Replacements in a minibinder against an Mrr domain protein

The target was a bacterial restriction endonuclease type IV Mrr domain-containing protein.

Target sequence: MRIPMLTENDVIKFVCKQLEKEGFEISQQLNTSQVGIDIIAQSKSGSQCYVEAKGATSSKFWSSRFEKGFSKSQVKTHIGVALVAAFKVKDTYPEHESIIAIPNNDSHRQMVQSMRGPIKASGIKVWLISNDGRVDKFI

Starting binder sequence: QKEHRRILLPAALEAFRHIMKEFAEDFREFLERGGNSPFFYFDDGDDHFAEFREFLAEFLEFLEAFREFFKELQ

The two are predicted to dock like this:
């Protein structure tokens, strides 16, 4: 059994698998070294889904957090940045899906739950990703 | 195109204010513990300064992201 903490690339991989299971075609899938929206996918009807992903630990070997979980304060910054990306998607494409995908752990779950009102009002969705890849459509 | 901003802007402001309140609480706890708050680093670290610097870089990225977004909504 391997280390259970998800990197951002792990989250991206699980989200892409879930989207493909739901019938989406993945048109963009970036890794942590690339700039841009992490995942873009299209449904059979042609609507688009835009996903920002965050991990529970760093994949960068030079990071002080390599193989360590992010602190609670770091999680807050990561969710804040993801929210901006998600807000930008809704501002640009109000008719398309904007999703934030984050690990299903207490620090990530509690932070997005505390902002459920503005997240839901904006039409942004939140997916919680378990270490085994199970997706919980939380918001 | 601008009608959706009537909902989006207040939601983004509420989210930003909430996150800043969370940071203010974290910073207050940090000061009360003499600079040894568990919210900023793991207690077993050999390089607490490096962990704090990494947090600061991410915090600045967060601030810049919101600043740019609010600027675009003007």
């Amino acid at each position: 059994m391997r280390i259970p903490m998800l990197t951002e690339n792990d989250v991206i991989k699980f989200v892409c698998k879930q989207l493909e299971k739901e019938g989406f075609e993945i048109s963009q899938q970036l890794n942590t070294s690339q700039v841009g929206i992490d995942i873009i996918a299209q449904s059979k009807s042609g609507s688009q889904c835009y996903v920002e992903a965050k991990g529970a630990t760093s994949s960068k070997f030079w990071s002080s957090r390599f193989e360590k979980g992010f602190s609670k304060s770091q999680v807050k910054t990561h969710i804040g940045v993801a929210l901006v990306a998600a807000f930008k998607v809704k501002d640009t494409y109000p008719e398309h899906e904007s999703i934030i995908a984050i690990p299903n752990n207490d620090s990530h779950r509690q932070m997005v739950q505390s902002m459920r009102g503005p997240i839901k009002a904006s039409g942004i969705k939140v997916w919680l990703i378990s270490n085994d890849g199970r997706v919980d459509k939380f918001i | 195109q601008k009608e959706h901003r009537r909902i989006l802007l207040p939601a983004a402001l509420e989210a930003f204010r909430h996150i800043m309140k969370e940071f203010a609480e974290d910073f207050r706890e940090f000061l009360e513990r003499g600079g040894n708050s568990p919210f900023f680093y793991f207690d077993d670290g050999d390089d607490h300064f490096a962990e704090f610097r990494e947090f600061l870089a991410e915090f600045l990225e967060f601030l810049e992201a919101f600043r740019e977004f609010f600027k675009e909504l003007q």

All structures and binding effects described here were computed, and none was measured.

Candidate 1. Replacements H18Y, D26R and E51D sharply reduced predicted binding relative to the parent sequence, initially the starting binder. Binder H18 had hydrogen-bonded to target S114, whereas tyrosine lay against target M111. Binder positions 26 and 51 lost their salt bridges to target K76 and R65. Placing arginine near a lysine probably added repulsion, although no replacement was tested alone.

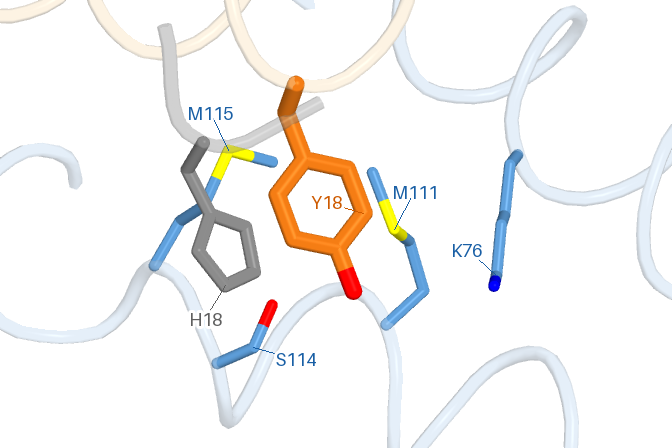
H18Y beside target K76, M111, S114 and M115, with the old side chain gray, the new one orange and target residues blue. In every panel, a dashed line is a polar contact in that particular model; the text counts only contacts that most of the models share.

Candidate 2. The H18S, F23G and F40L variant showed much poorer predicted binding. Serine lost the hydrogen bond to target S114, and glycine gave up the phenylalanine's packing against target K76 and T77. Glycine may also have destabilized the binder's first helix. Binder F40, in the loop, had only grazed the target.

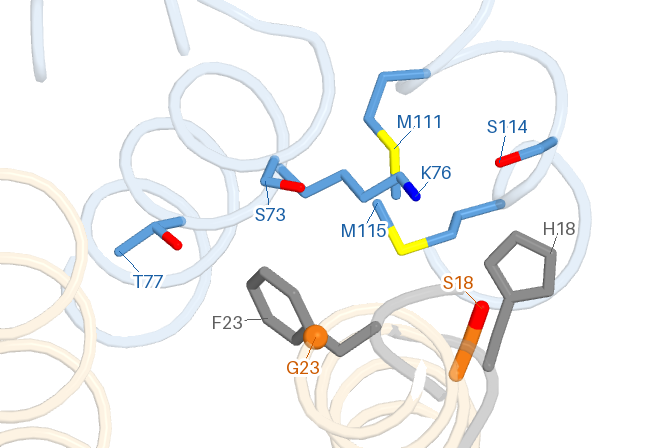
H18S and F23G with target K76, T77, S114 and M115.

Candidate 3. With I7W, D26Y and F39A, the modelled interaction lost much of its strength. Binder position 7 moved from target A121 to S122, and position 39 lost its hold on target S71, K72 and S73. Tyrosine made neither the aspartate's salt bridge to target K76 nor its hydrogen bond to target S73, again suggesting that this acid mattered.

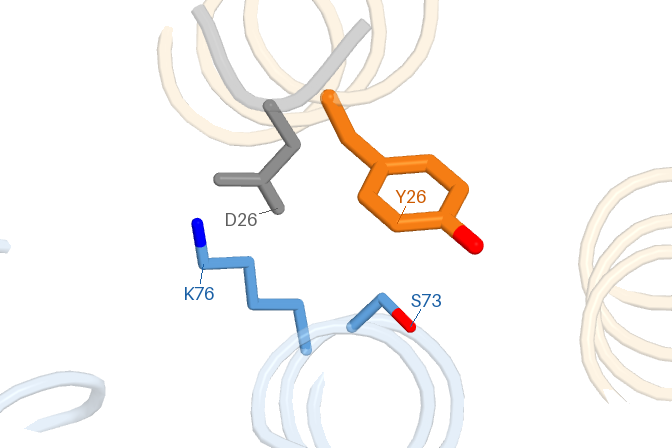
D26Y with target S73 and K76.

Candidate 4. For F42Y and E61M, the predicted change in binding was essentially nil. Neither aromatic ring at binder loop position 42 engaged the target steadily. In the second helix, methionine only brushed target V81, where glutamate had packed. The parent sequence was retained.

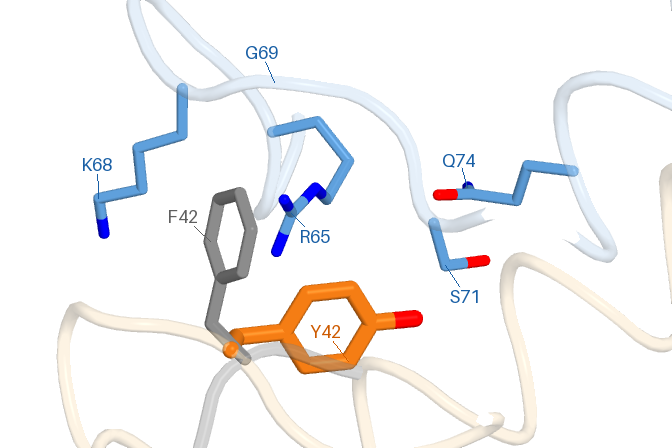
F42Y with target R65, K68, S71 and Q74.

Candidate 5. Replacements F39G and F40L did almost nothing to predicted binding. Binder position 39 lost its backbone hydrogen bonds to target S71 and S73 and its packing against target K72, and neither new residue made lasting contact. These loop contacts therefore appeared dispensable.

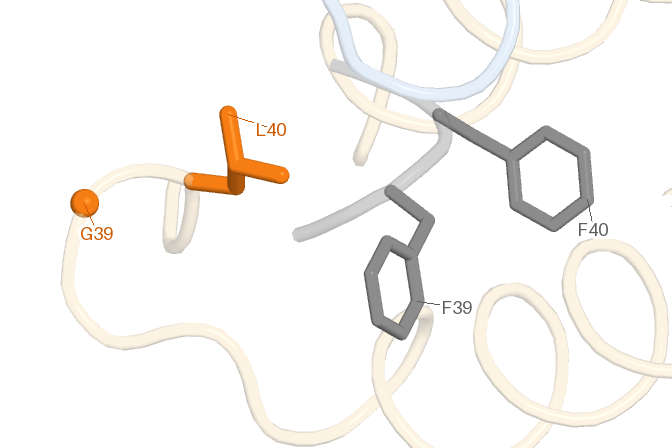
F39G and F40L, with the old binder laid onto the new pose.

Candidate 6. The A11P and E58A variant showed poorer predicted binding. Proline still touched target P118 and added A121, but it lacks a backbone amide hydrogen and may have distorted the first helix. Alanine at binder position 58 could not hydrogen-bond to target Q74 and H78, and binder D26 also lost its bond to target S73.

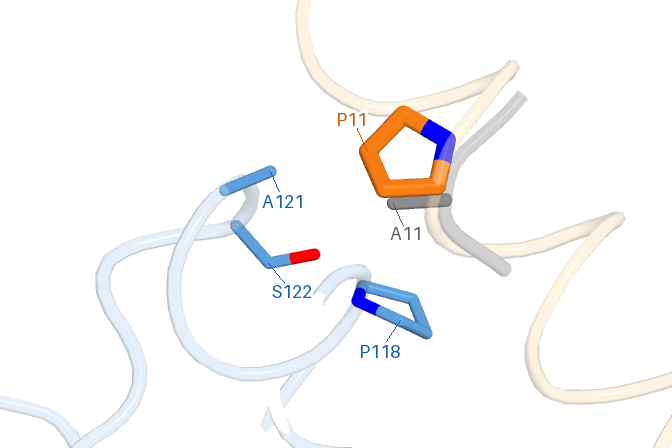
A11P with target P118, A121 and S122.

Candidate 7. With F39L, Y41F and E54D, the modelled interaction kept roughly the strength of the parent sequence. Leucine preserved the packing against target K72, and binder position 41 stayed marginal. The shorter acid at position 54 still hydrogen-bonded to target S64 but no longer to S63, apparently at little cost.

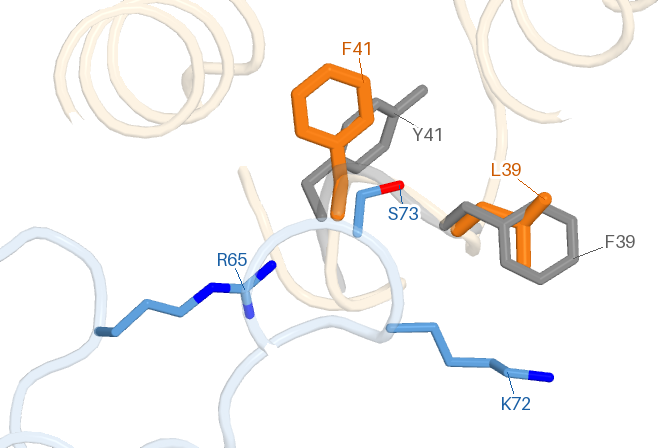
F39L and Y41F with target R65, K72 and S73.

Candidate 8. For I7P, A12K and E51I, the predicted change in binding was a large decrease. No reliable bound arrangement emerged, so only the old contacts could be read. Binder I7 had rested on target A121, binder A12 on target F87, and binder E51 had paired with target R65. A helical proline, a charge crowded against an aromatic ring and a missing acid were all plausible causes.

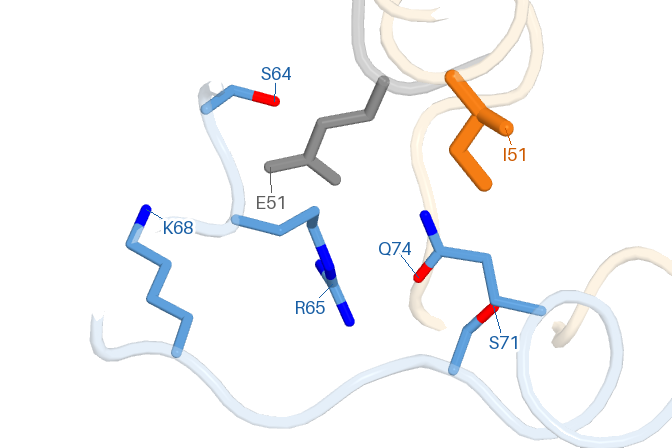
E51I with target S64, R65, K68 and Q74.

Candidate 9. Replacements A15K, Y41N and E54Y greatly reduced predicted binding, and the binder could not be placed with confidence. Binder A15 had faced target F87, a nonpolar setting probably unsuited to lysine. Tyrosine removed the carboxylate that had hydrogen-bonded to target S63 and S64, while binder Y41 had been peripheral.

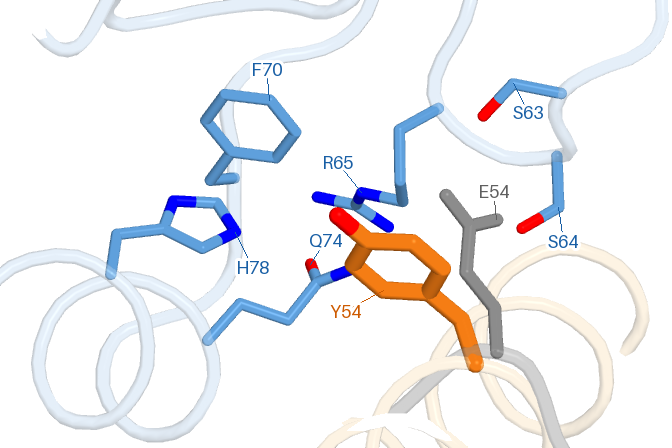
E54Y, laid onto the earlier design's pose, with target S63, S64, R65 and Q74.

Candidate 10. The L8E and F62M variant showed far poorer predicted binding, with no dependable placement. Binder L8 had packed against target F87, K90 and D91, so glutamate may have buried a charge beside another acid. Binder F62 had covered target G80, and its share of the loss could not be separated.

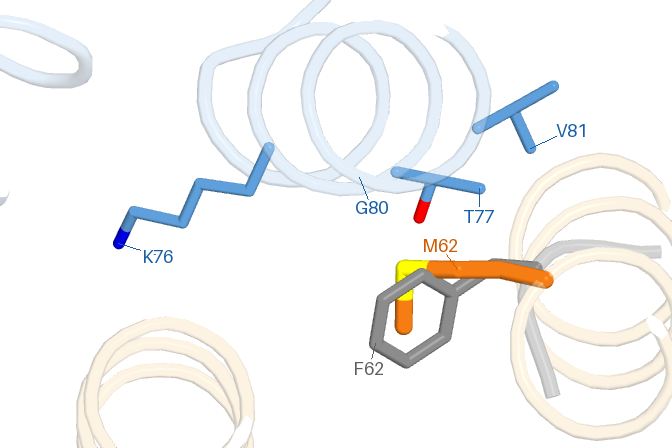
F62M with target K76, T77, G80 and V81.

Candidate 11. With I19W and F62M, the modelled interaction lost strength. Tryptophan kept the isoleucine's contacts with target M111 and M115, reached target G80 and hydrogen-bonded to the backbone of target K76. Methionine, however, made no stable contact. Either the indole was too bulky, or the flexible methionine filled the space over target G80 less well than a ring, or perhaps both.

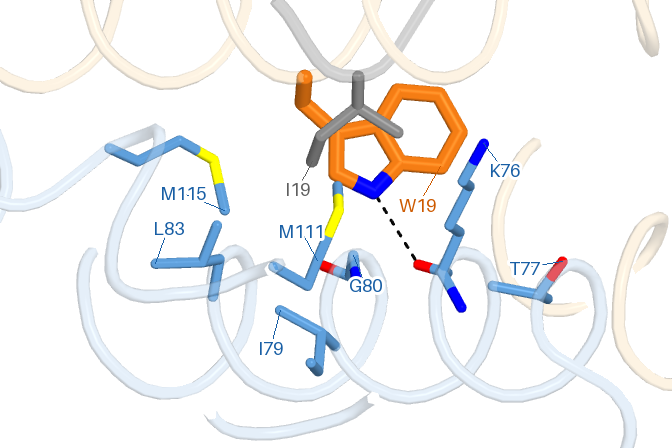
I19W with target K76, G80, M111 and M115.

Candidate 12. Replacements R5K and F23L improved predicted binding. Lysine kept the salt bridge to target D91 without the arginine's packing. Leucine lay against target S73 and K76, where phenylalanine had met K76 and T77. Leucine favors helices and, unlike glycine, preserves nonpolar bulk, but the contacts did not clearly explain the gain. Both replacements entered the parent sequence.

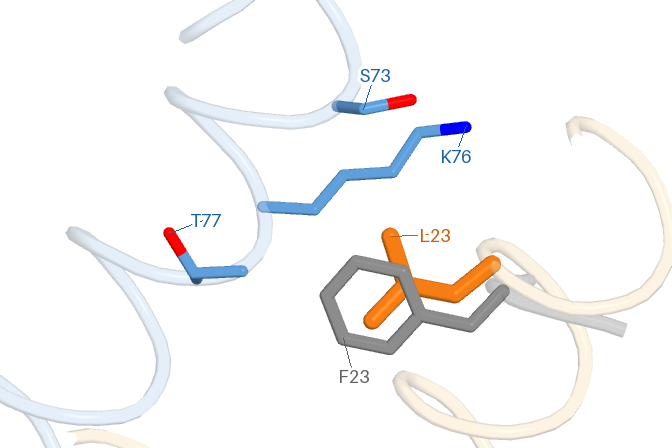
F23L with target S73, K76 and T77.

Candidate 13. The A15I, L56R and F69L variant showed better predicted binding than the new parent sequence. Binder A15 had touched only target F87, whereas isoleucine also reached target L83, M115, P118 and I119. Filling this hydrophobic pocket was the likeliest explanation, though it was not isolated. Binder position 56 stayed out of contact, and leucine at 69 kept target V84 and F87 while releasing K88. All three replacements were carried forward.

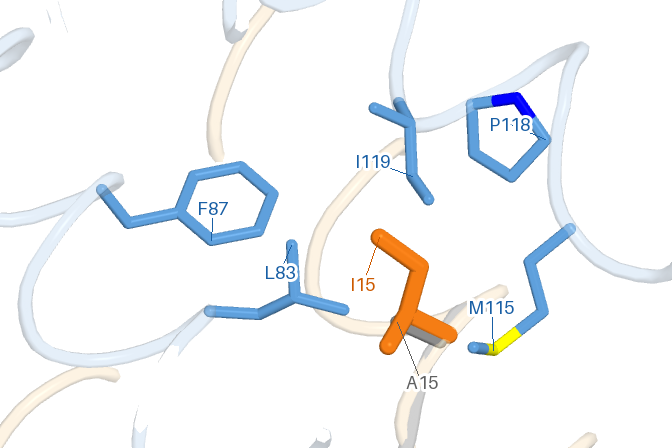
A15I with target L83, F87, M115, P118 and I119.

Candidate 14. For H18V, E58A and F62L, the predicted change in binding was negligible. Valine kept contact with target M115, and leucine still covered target T77 and G80 while adding V81. Hydrogen bonds to target S114, Q74 and H78 disappeared, so they were either minor or compensated. This made proline the stronger suspect in candidate 6.

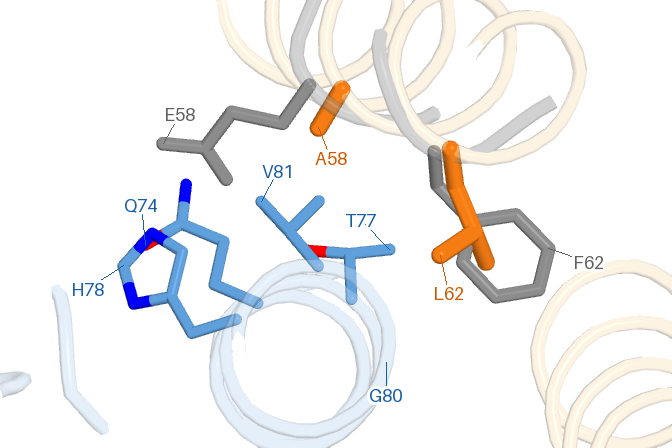
F62L and E58A with target Q74, T77, H78, G80 and V81.

Candidate 15. With E22A, F30I and E58A, the modelled interaction weakened. Binder position 22 lost its salt bridge to target K76, and position 58 its hydrogen bonds to target Q74 and H78. The binder shifted, and its I15 no longer met target L83. Binder position 30 had no steady target contact before or after, so any effect there was presumably indirect.

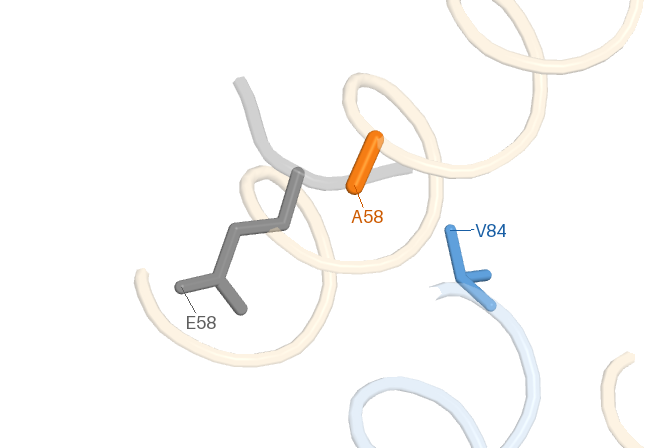
E58A with target V84, the old binder laid onto the new pose.

Candidate 16. Replacements H4N, A11L and E14Q left predicted binding about where it was. Asparagine traded the histidine's hydrogen bonds with target D91 for bonding to the backbone of target K90, and glutamine stayed against target P118. Leucine gained target A121 and S122, but binder I15 lost target L83, so gains and losses may have cancelled.

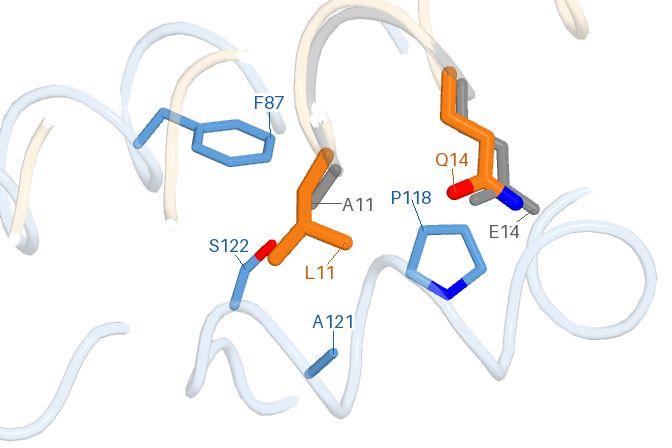
A11L and E14Q with target F87, P118, A121 and S122.

Candidate 17. The I19L and E22A variant showed essentially unchanged predicted binding. Leucine met target K76, M111 and M115, as isoleucine had. Alanine gave up target M111 and the salt bridge to target K76, suggesting that E22A alone did not account for candidate 15. The parent sequence was retained.

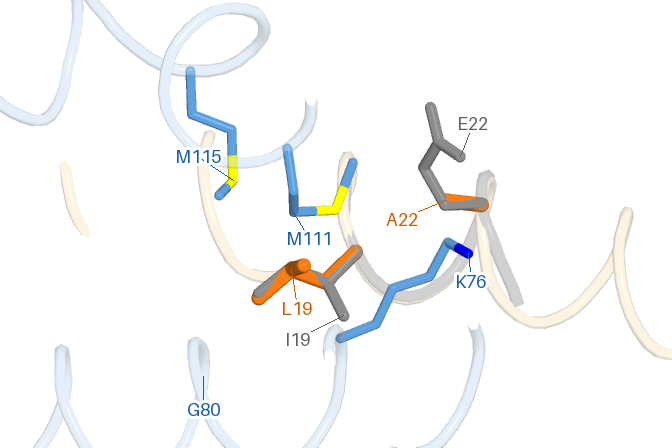
I19L and E22A with target K76, G80, M111 and M115.

The best design was candidate 13, carrying R5K, A15I, F23L, L56R and F69L. It had a confidently modelled interface and was predicted to bind better than the starting binder.

Final binder sequence: QKEHKRILLPAALEIFRHIMKELAEDFREFLERGGNSPFFYFDDGDDHFAEFREFRAEFLEFLEAFRELFKELQ

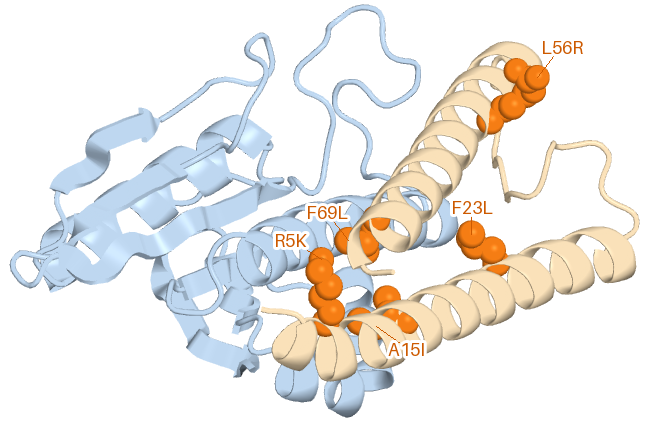
The final complex, with the target pale blue, the binder pale orange and side chains that differ from the start as orange spheres.

The predictions favored two binder helices presenting nonpolar side chains to the target surface around G80, V84, F87, M115 and P118. On the binder, that meant leucine at 8, isoleucine at 15, isoleucine or leucine at 19, leucine at 23 and 69, and phenylalanine or leucine at 62. Around this core, the favored design paired binder K5 with target D91, binder D26 with target K76, and binder E51 with target R65. The loop was comparatively tolerant.

The predictions disfavored variants with charges at binder positions 8, 12 or 15, proline or glycine in the first helix, methionine at 62, or replacements of D26 or E51. Because replacements always came in groups, each of these single-position preferences remained an inference.